# An antibody Fv against an Ammoniphilus GAF domain-containing protein

The target is a GAF domain-containing protein from Ammoniphilus: MSMAADIVTLELIAAVHQVTEVDQTTYDHLVHRLQNQVAHFDWVGIYLLDSLNEYDLKASSGDQMPESIARKAILQVPITSSCEEVLGRITVTSKTAIAFDESDYTSLEALAYEIGKKVEQSLKNHQ

The starting Fv has a heavy chain (HC) and a light chain (LC), each numbered sequentially: VH: QVQLVQSGAEVKKPGASVKVSCKASGYTFTDYPINWVRQAPGQGLEWMGLILPQISSANYAQKLQGRVTMTTDTSTSTAYMELRSLRSDDTAVYYCARRVNPFTLRYWGQGTLVTVSS VL: DIQMTQSPSSLSASVGDRVTITCKASQNLGDYIGWYQQKPGKAPKRLIYSISTLQSGVPSRFSGSGSGTEFTLTISNLQPEDFATYYCQQALSYPYTFGQGTKLEIK

Predicted complex (target, then binder):
């Protein structure tokens, strides 16, 4: 299903490695590249947990997550720390039912891991 | 606390099938894939494949393609691995395991011995 | 498939010794590698992930190192409970593969 997702996420992992901290420009780049280059990724969002343990949408490839009427499939992948605590998530939706397979999940999981390492480091730097 | 509890040992004849269950608790079952790994007596570990419950999508080791089916029941948080057309070299302990970052296997079931003998 | 060549296959050592187990991968893994300990009749237990990160509850006498295609597990000041079989695992691409194991025996 997603040799393109595999390739796109590898390129994005390389981009994440190039920054000291994942800033808003980086979050925006990630969601737009995923949406633009993976044909069945119709909307992409990256959420982080805030100080109240609530998900805060940091970036999305559109204005809002499509409502359930407009989307047929959803895939969600946790972003975690080096201690395996949840820091956020990546959410992807598709207008196509049965759009995703496990390789889509695993590709996003690799990206989420790399984001999580950078987010964790940023939190330590600003404590 | 994450737990994976597997069904009991089984004895099978060549040509039969076996279906091993793995009941998960302590986490959101649909958020993570369940891997299956087997270990023949005195041998190393062999990854068999995985299934992602969130979308019911599996990936199997090519060696086992066509003989293995992995499924889940999200209402009971249970994963299943069925191996068909059993041979004596399928005698092994079968483990379910849940991966975490970076895709290594943190949580393991207790194992299920499957013995295939004439 | 990524091949994992683990050495040695077996090793005899005494309590208090320092031992090193090596895994070589057929391609660059980044930090997509883990190490497992397995005692007879038990499931494997993850010790180390991401090259050098210790699993919670694992004693600091265990350490991991390496990069690219070559990785090591080092156990310092061996204790009686450390005598087991150890496996490395690549977690980069399917099929996920393990080294063949290193049986560490008390001398």
């Amino acid at each position: 299903m997603s040799m393109a997702a595999d390739i796109v996420t590898l390129e994005l992992i390389a981009a994440v490695h190039q920054v000291t901290e994942v800033d808003q420009t980086t979050y925006d780049h990630l969601v737009h590249r995923l949406q633009n280059q993976v044909a069945h990724f119709d909307w992409v969002g990256i959420y982080l947990l805030d100080s109240l343990n609530e998900y805060d949408l940091k970036a999305s490839s559109g204005d809002q997550m499509p409502e359930s009427i407009a989307r047929k499939a959803i895939l969600q992948v946790p972003i975690t720390s080096s201690c395996e605590e949840v820091l956020g998530r990546i959410t992807v939706t598709s207008k196509t039912a049965i759009a995703f397979d496990e390789s889509d999940y695993t590709s996003l999981e690799a990206l989420a891991y790399e984001i999580g390492k950078k987010v964790e480091q940023s939190l330590k730097n600003h404590q | 606390q994450v737990q994976l509890v597997q069904s009991g040992a089984e004895v099978k004849k060549p040509g039969a099938s076996v279906k091993v269950s793995c009941k998960a608790s302590g986490y959101t079952f649909t958020d993570y894939p369940i891997n299956w790994v087997r270990q023949a007596p005195g041998q190393g570990l062999e990854w068999m494949g995985l299934i992602l419950p969130q979308i019911s999508s599996a990936n199997y080791a090519q060696k086992l393609q066509g003989r293995v089916t992995m499924t889940t029941d999200t209402s009971t948080s249970t994963a299943y691995m069925e191996l068909r057309s059993l041979r004596s070299d399928d005698t092994a302990v079968y483990y379910c395991a849940r991966r975490v970052n970076p895709f290594t296997l943190r949580y393991w079931g207790q194992g299920t011995l499957v013995t295939v003998s004439s | 498939d990524i091949q994992m060549t683990q050495s040695p296959s077996s090793l005899s050592a005494s309590v208090g010794d320092r031992v090193t187990i090596t895994c070589k991968a057929s391609q660059n893994l980044g930090d997509y590698i883990g190490w497992y300990q397995q005692k007879p009749g038990k499931a494997p237990k993850r010790l180390i992930y991401s090259i050098s990160t210790l699993q919670s509850g694992v004693p600091s006498r265990f350490s991991g190192s390496g990069s690219g295609t070559e990785f090591t597990l080092t156990i310092s000041n061996l204790q009686p409970e450390d005598f087991a079989t150890y496996y490395c695992q690549q977690a980069l691409s399917y099929p996920y593969t393990f080294g063949q194991g290193t049986k560490l025996e008390i001398k």

All structures and outcomes here are computed predictions, untested by experiment.

## The heavy-chain loops and their light-chain neighbours

The first mutant combines HC Asp31Gln and HC Arg99Tyr. The aspartate hydrogen-bonds through its backbone to target Tyr105, while the arginine hydrogen-bonds to target Thr106 and forms a salt bridge with Glu109. The predicted verdict is strongly destabilizing for binding. No reliable pose emerges, so lost charge pairing is only a plausible explanation. The starting design remains the template, the best design so far on which each mutant is built.

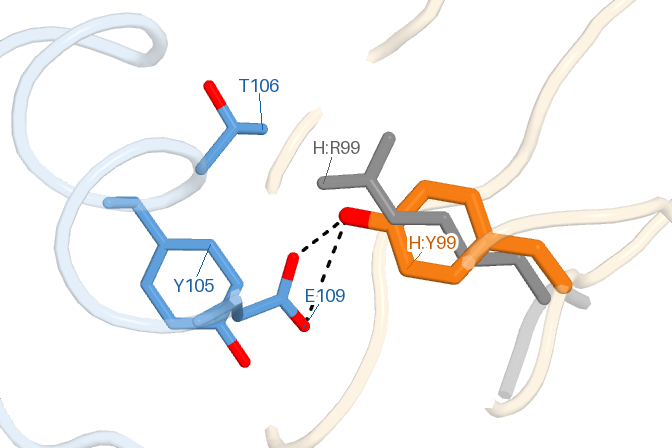
HC Arg99Tyr is shown with the old side chain gray, the new one orange, and target Tyr105, Thr106 and Glu109 blue. These views use one predicted model apiece and draw its polar contacts as dashes; the text goes by what most predictions agree on, which may be fewer bonds.

HC Asp31Leu revisits that backbone contact, together with HC Asn59Tyr, which replaces a hydrogen-bond partner of target Glu102. Computed binding is on par with the template, which is kept. Leucine preserves the backbone bond, as expected of a contact that needs no particular side chain. The tyrosine rests against target Glu102, while HC Leu50 loses touch with it.

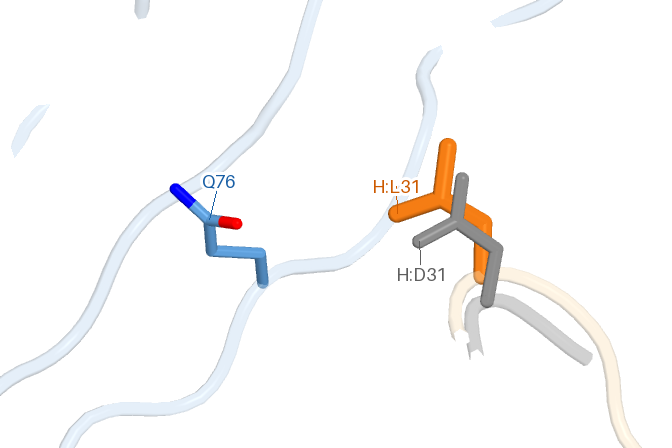
HC Asp31Leu is shown beside target Gln76.

LC Ser50Asn and LC Tyr94Phe change a serine that hydrogen-bonds to target Tyr113 and a tyrosine that hydrogen-bonds to target Glu102 and Thr106. The pair is predicted to reduce affinity sharply. Asparagine keeps the serine's bond, but phenylalanine merely leans on target Thr106, which also loses its bond to HC Arg99. These polar losses may contribute, although the cost cannot be assigned to either mutation.

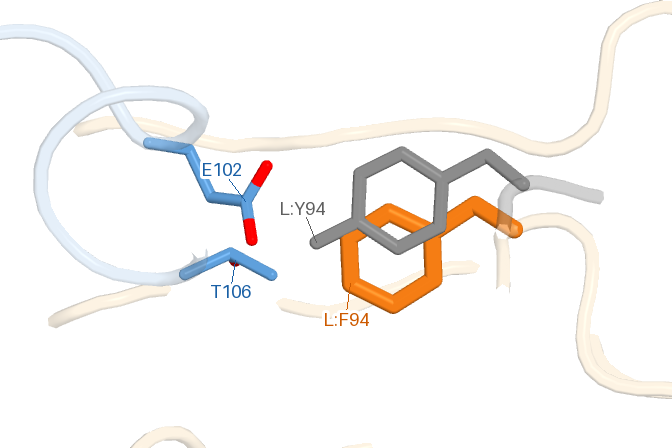
LC Tyr94Phe appears with target Glu102 and Thr106.

HC Arg99Leu and HC Phe103Asn replace the salt-bridge partner of target Glu109 and a ring lying against target Glu109 and Ala110. With both in place, the modelled binder falls far short of the template. Its placement on the target is uncertain. Both mutants lacking HC Arg99 fare this way, suggesting an anchoring role, though neither isolates it.

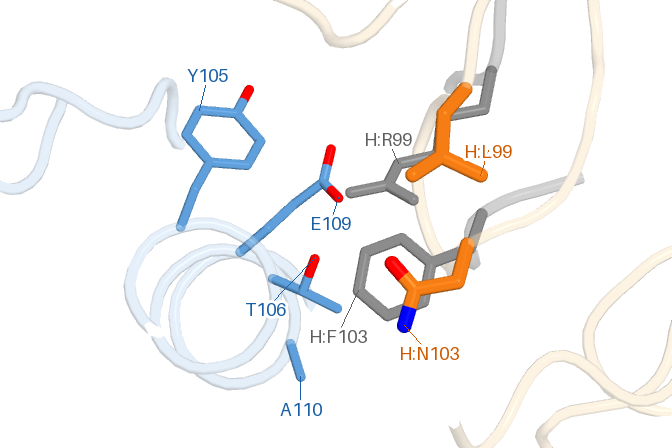
HC Arg99Leu and Phe103Asn appear with target Tyr105, Thr106, Glu109 and Ala110.

## The target loop from Ser82 to Glu84

HC Arg106Gln changes an arginine paired with target Glu84, and LC Tyr49Ser changes a framework tyrosine bonded to the backbone of target Ser82. Affinity is estimated to be close to that of the template, and neither mutation is retained. Glutamine only grazes target Glu84, and serine makes no lasting contact. The old interactions seem dispensable, perhaps because LC Arg46 also pairs with that glutamate.

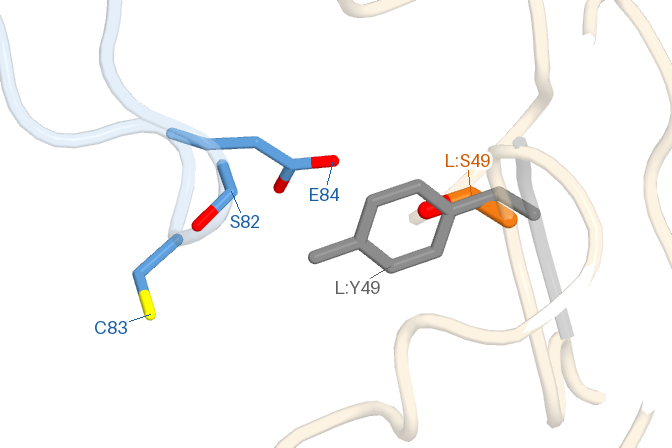
LC Tyr49Ser is drawn beside target Ser82, Cys83 and Glu84.

## Around target Glu102 and Tyr113

HC Ser57Lys alters a CDR-H2 serine that touches target Asp101 and Glu102 and hydrogen-bonds to the latter's backbone. The change is predicted to be neutral for binding, so the template stands. Lysine only brushes this acidic patch, and several packing contacts shift elsewhere. Favorable charge may roughly offset the lost bond.

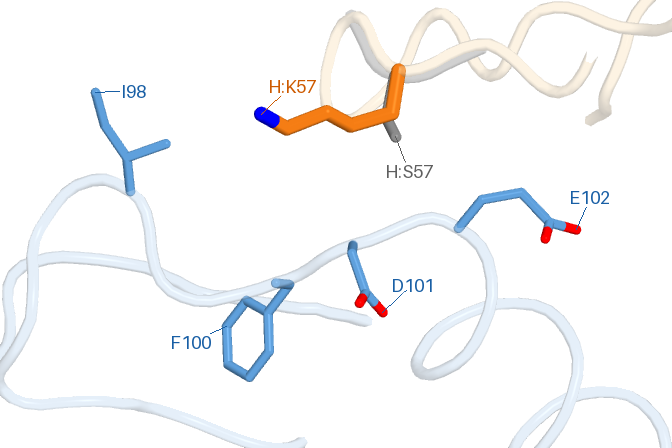
HC Ser57Lys is shown with target Ile98, Phe100, Asp101 and Glu102.

LC Asp31Glu comes with LC Tyr94Phe, which again removes the hydroxyl bonded to target Glu102 and Thr106. The aspartate hydrogen-bonds to target Tyr113 and pairs with Lys117, close to the like-charged Glu114. Modelled binding is about level with the template, which stays. Glutamate preserves these interactions, phenylalanine touches both of the tyrosine's partners, and target Glu84 exchanges HC Arg106 for HC Arg98 and Tyr107. The hydroxyl is thus expendable here, casting suspicion on LC Ser50Asn in the earlier pair.

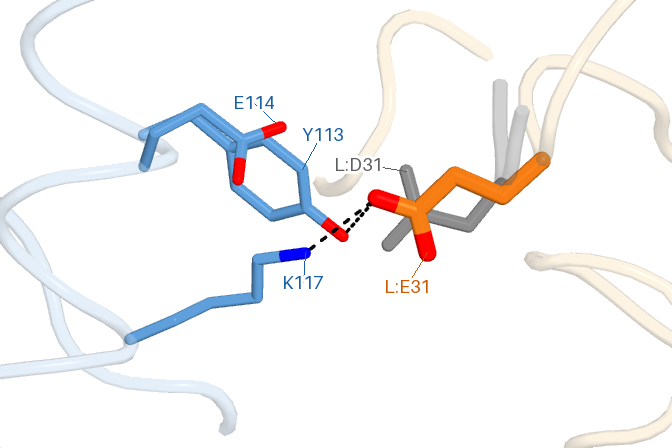
LC Asp31Glu appears with target Tyr113, Glu114 and Lys117.

LC Thr53Asn changes a residue that scarcely reaches target Ser82, while LC Tyr94His again replaces the partner of target Glu102 and Thr106. The prediction is affinity-neutral, and neither is carried forward. Asparagine finds no stable partner, and histidine only skims target Glu102. This again suggests that the tyrosine's hydrogen bonds bring little net benefit.

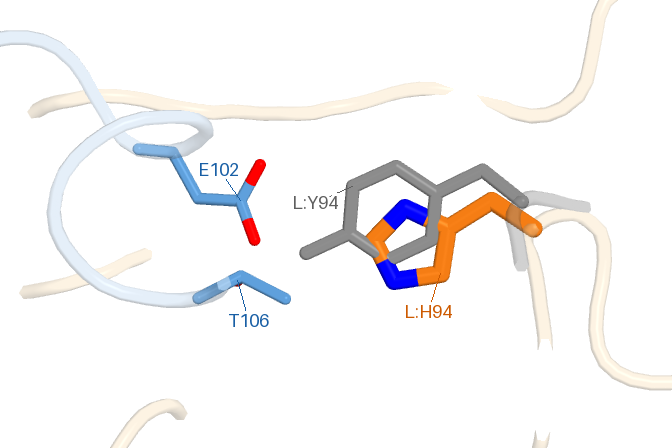
LC Tyr94His is drawn with target Glu102 and Thr106.

HC Gln54Asn shortens a side chain bonded to the backbone of target Gln76, and LC Asp31Tyr replaces the acid engaging target Tyr113 and Lys117. With these in place, the binder is predicted to underperform the template badly. Asparagine makes only glancing contacts. The new tyrosine bonds to target Glu114, while LC Tyr32 loses its hold on target Tyr113 and Glu114. Shorter reach, the missing salt bridge or the disturbed neighbour could each be responsible.

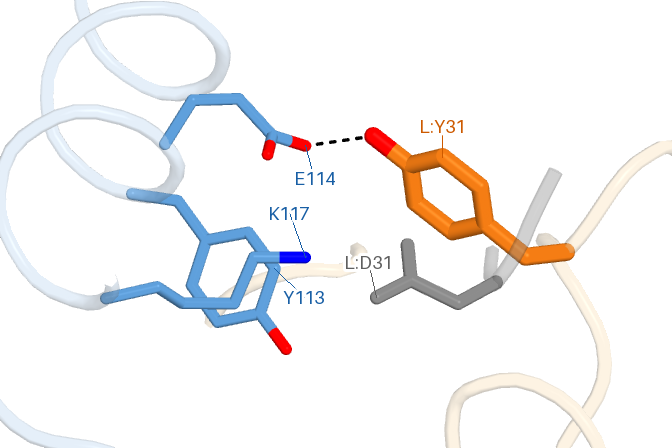
LC Asp31Tyr is shown with target Tyr113, Glu114 and Lys117.

HC Ile55Val trims a residue nestled against target Leu75, Phe100 and Asp101, and HC Ser57Arg replaces the serine at target Asp101 and Glu102. Estimated affinity is far below that of the template. Both new side chains make only faint contact, although HC Gln54 settles against target Leu75 and Gln76. Since HC 57 tolerates lysine, lost hydrophobic packing at HC 55 is a reasonable suspect, but arginine may carry its own cost.

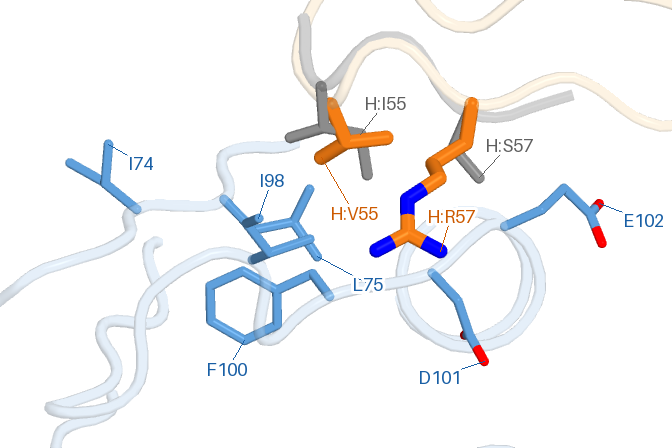
HC Ile55Val and Ser57Arg appear with target Leu75, Ile98, Phe100, Asp101 and Glu102.

## CDR-H3 and CDR-L3 along the helical face

HC Asn101Phe replaces a residue that bonds to target Thr80 and touches Tyr113, while HC Phe103Ile removes the ring over target Glu109 and Ala110. The computed verdict is destabilizing for binding. The new phenylalanine covers target Glu109, Ala110 and Tyr113, but isoleucine hardly reaches the target and CDR-H2 sheds some contacts. Moving the ring along the loop apparently does not reproduce the original fit.

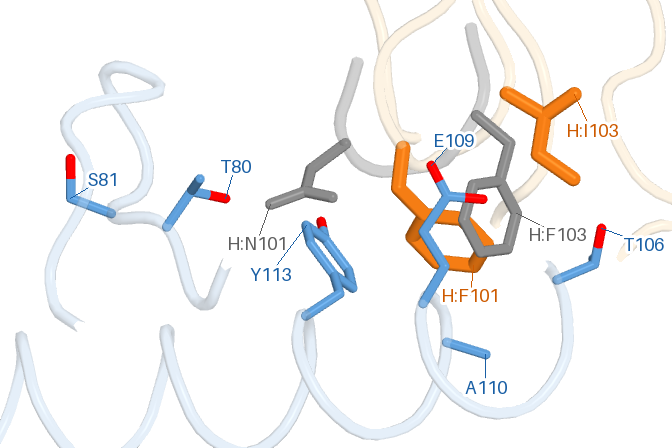
HC Asn101Phe and Phe103Ile are drawn with target Thr80, Thr106, Glu109, Ala110 and Tyr113.

LC Tyr94Lys, on its own, replaces the tyrosine bonded to target Glu102 and Thr106. This mutant is predicted to bind more tightly and becomes the template. Lysine forms a salt bridge with target Glu102. Charge complementarity is the likely reason, consistent with the lack of gain in mutants carrying phenylalanine or histidine here.

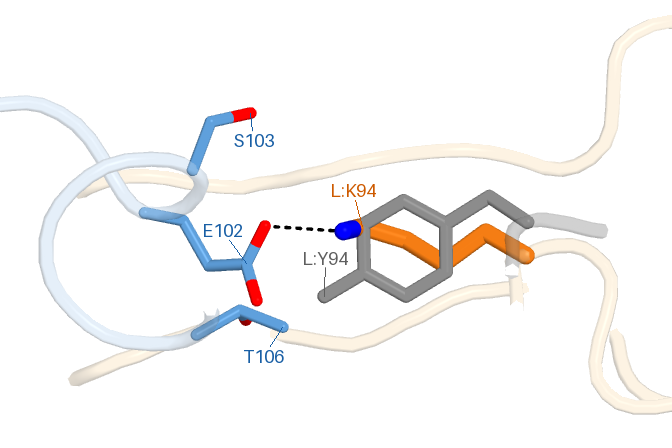
LC Tyr94Lys is shown with target Glu102, Ser103 and Thr106.

HC Val100His and HC Pro102Phe enlarge residues resting against target Glu84 and Tyr113, respectively. The pair is modelled as affinity-reducing. Each keeps its partner, but LC Asp31 loses its packing against target Tyr113, and LC Tyr32 its bond to target Glu114. The extra bulk may crowd CDR-L1, or losing proline may loosen CDR-H3.

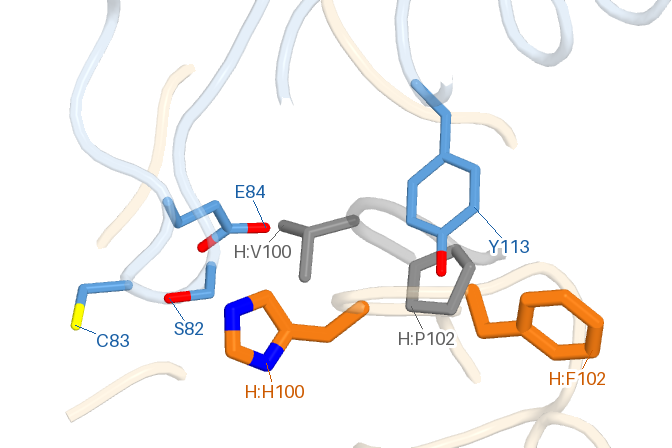
HC Val100His and Pro102Phe appear with target Ser82, Cys83, Glu84 and Tyr113.

HC Pro33Leu changes a proline lying against target Tyr105, and LC Tyr96Phe changes a tyrosine that just grazes target Thr106. With both in place, predicted binding is weaker than the template's. Leucine keeps the proline's contact, and phenylalanine has no persistent partner. Despite some new packing elsewhere, HC Arg99 loses its bond to target Thr106 and a salt bridge it makes to target Glu102 in this template. That indirect disturbance may explain the decline.

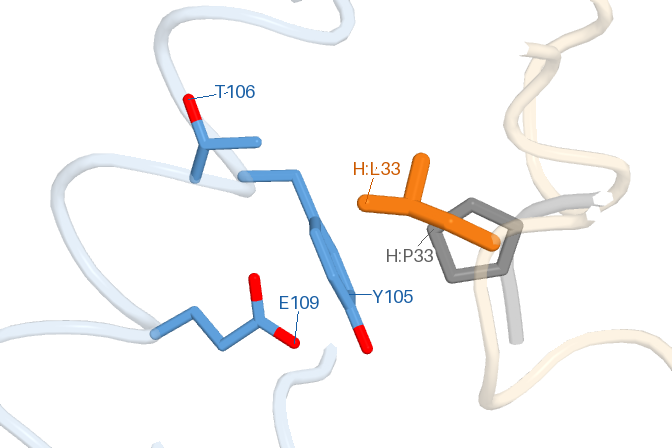
HC Pro33Leu is drawn with target Tyr105, Thr106 and Glu109.

HC Asn101Ser shrinks the residue contacting target Thr80 and Tyr113, and LC Gly30Arg adds a side chain where there is no regular target contact. Affinity is estimated to be higher, and this mutant becomes the template. Serine still touches target Tyr113 but gives up the bond to Thr80, while arginine finds no lasting partner. The contacts do not explain the gain.

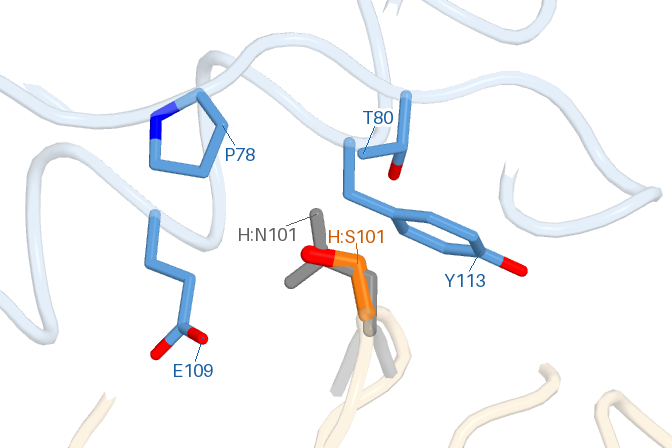
HC Asn101Ser is shown with target Pro78, Thr80, Glu109 and Tyr113.

## CDR-H2 beside target Tyr105

HC Leu52Ile reshapes a side chain touching target Tyr105, and LC Arg30Asn replaces the unpartnered arginine. The predicted effect on binding is neutral, leaving the template unchanged. Isoleucine touches target Glu102 as well as Tyr105, and HC Asn59 also settles against that glutamate. The new LC asparagine only brushes target His17 and Glu114. Arginine therefore seems inessential at LC 30, unless the two mutations offset each other.

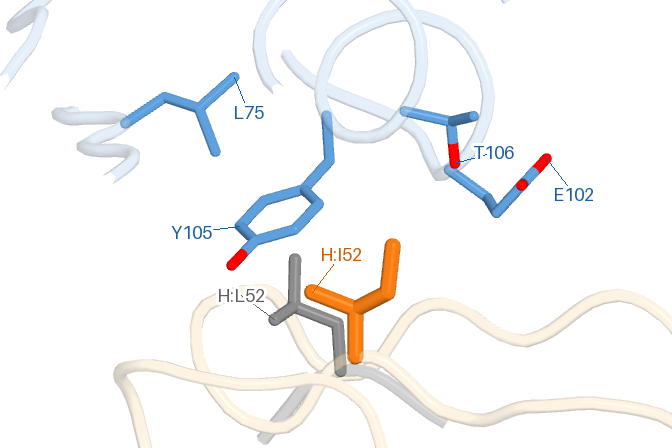
HC Leu52Ile appears with target Leu75, Glu102, Tyr105 and Thr106.

HC Leu52Val shortens the same neighbour of target Tyr105, while HC Ser57Lys again replaces the serine at target Asp101 and Glu102. The mutant is computed to bind more tightly than the template, and both mutations are kept. Valine meets target Glu102 and Tyr105, and lysine now lies against target Asp101 and Glu102, without a salt bridge. HC Asn59 gains packing against target Glu102, while HC Gln54 loses packing against target Gln76. Since lysine alone is neutral on the starting template, the smaller valine may help it settle, but no mutant separates their contributions in this background.

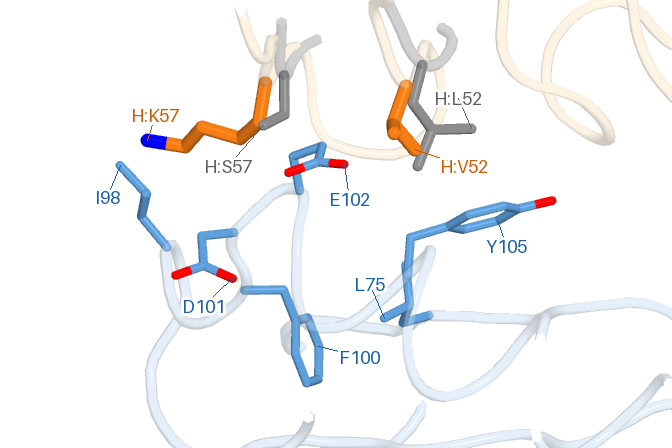
HC Ser57Lys and Leu52Val are drawn with target Leu75, Phe100, Asp101, Glu102 and Tyr105.

## The interface as a whole

The best design carries HC Leu52Val, Ser57Lys and Asn101Ser, with LC Gly30Arg and Tyr94Lys. It is predicted to bind far better than the starting Fv, through a confidently modelled interface.

Its sequence is: VH: QVQLVQSGAEVKKPGASVKVSCKASGYTFTDYPINWVRQAPGQGLEWMGLIVPQISKANYAQKLQGRVTMTTDTSTSTAYMELRSLRSDDTAVYYCARRVSPFTLRYWGQGTLVTVSS VL: DIQMTQSPSSLSASVGDRVTITCKASQNLRDYIGWYQQKPGKAPKRLIYSISTLQSGVPSRFSGSGSGTEFTLTISNLQPEDFATYYCQQALSKPYTFGQGTKLEIK

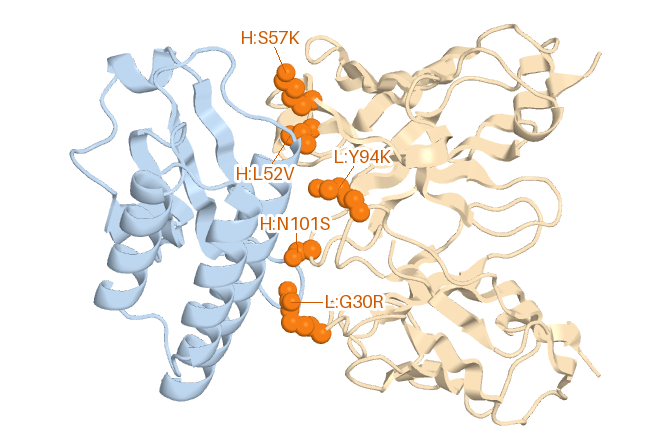
The final complex shows the target in pale blue, the binder in pale orange, and side chains that differ from the start as orange spheres.

The predictions favor positive charge facing the target's acidic helical surface: arginine at HC 99 for target Glu109, and lysine at LC 94 for target Glu102, the only gain traced to a single mutation. Near target Tyr113 and Lys117 they favor an acid at LC 31, either aspartate or glutamate, with LC Tyr32 and Ser50 left in place.

For packing, they favor keeping HC Pro33 against target Tyr105, HC Ile55 against target Leu75 and Phe100, HC Pro102 against target Tyr113, and HC Phe103 over target Glu109 and Ala110. HC Gln54 supplies the reach to the backbone of target Gln76. Valine at HC 52 with lysine at HC 57, and serine at HC 101 with arginine at LC 30, are favored as pairs, while HC 31, 59 and 106 and LC 49 and 53 appear more permissive.

The changes to avoid, all inferred from paired mutations, are removing the charge at HC 99 or LC 31, shortening HC 54 or 55, replacing the ring at HC 103, and adding bulk at HC 33, HC 100 to 102 or LC 50.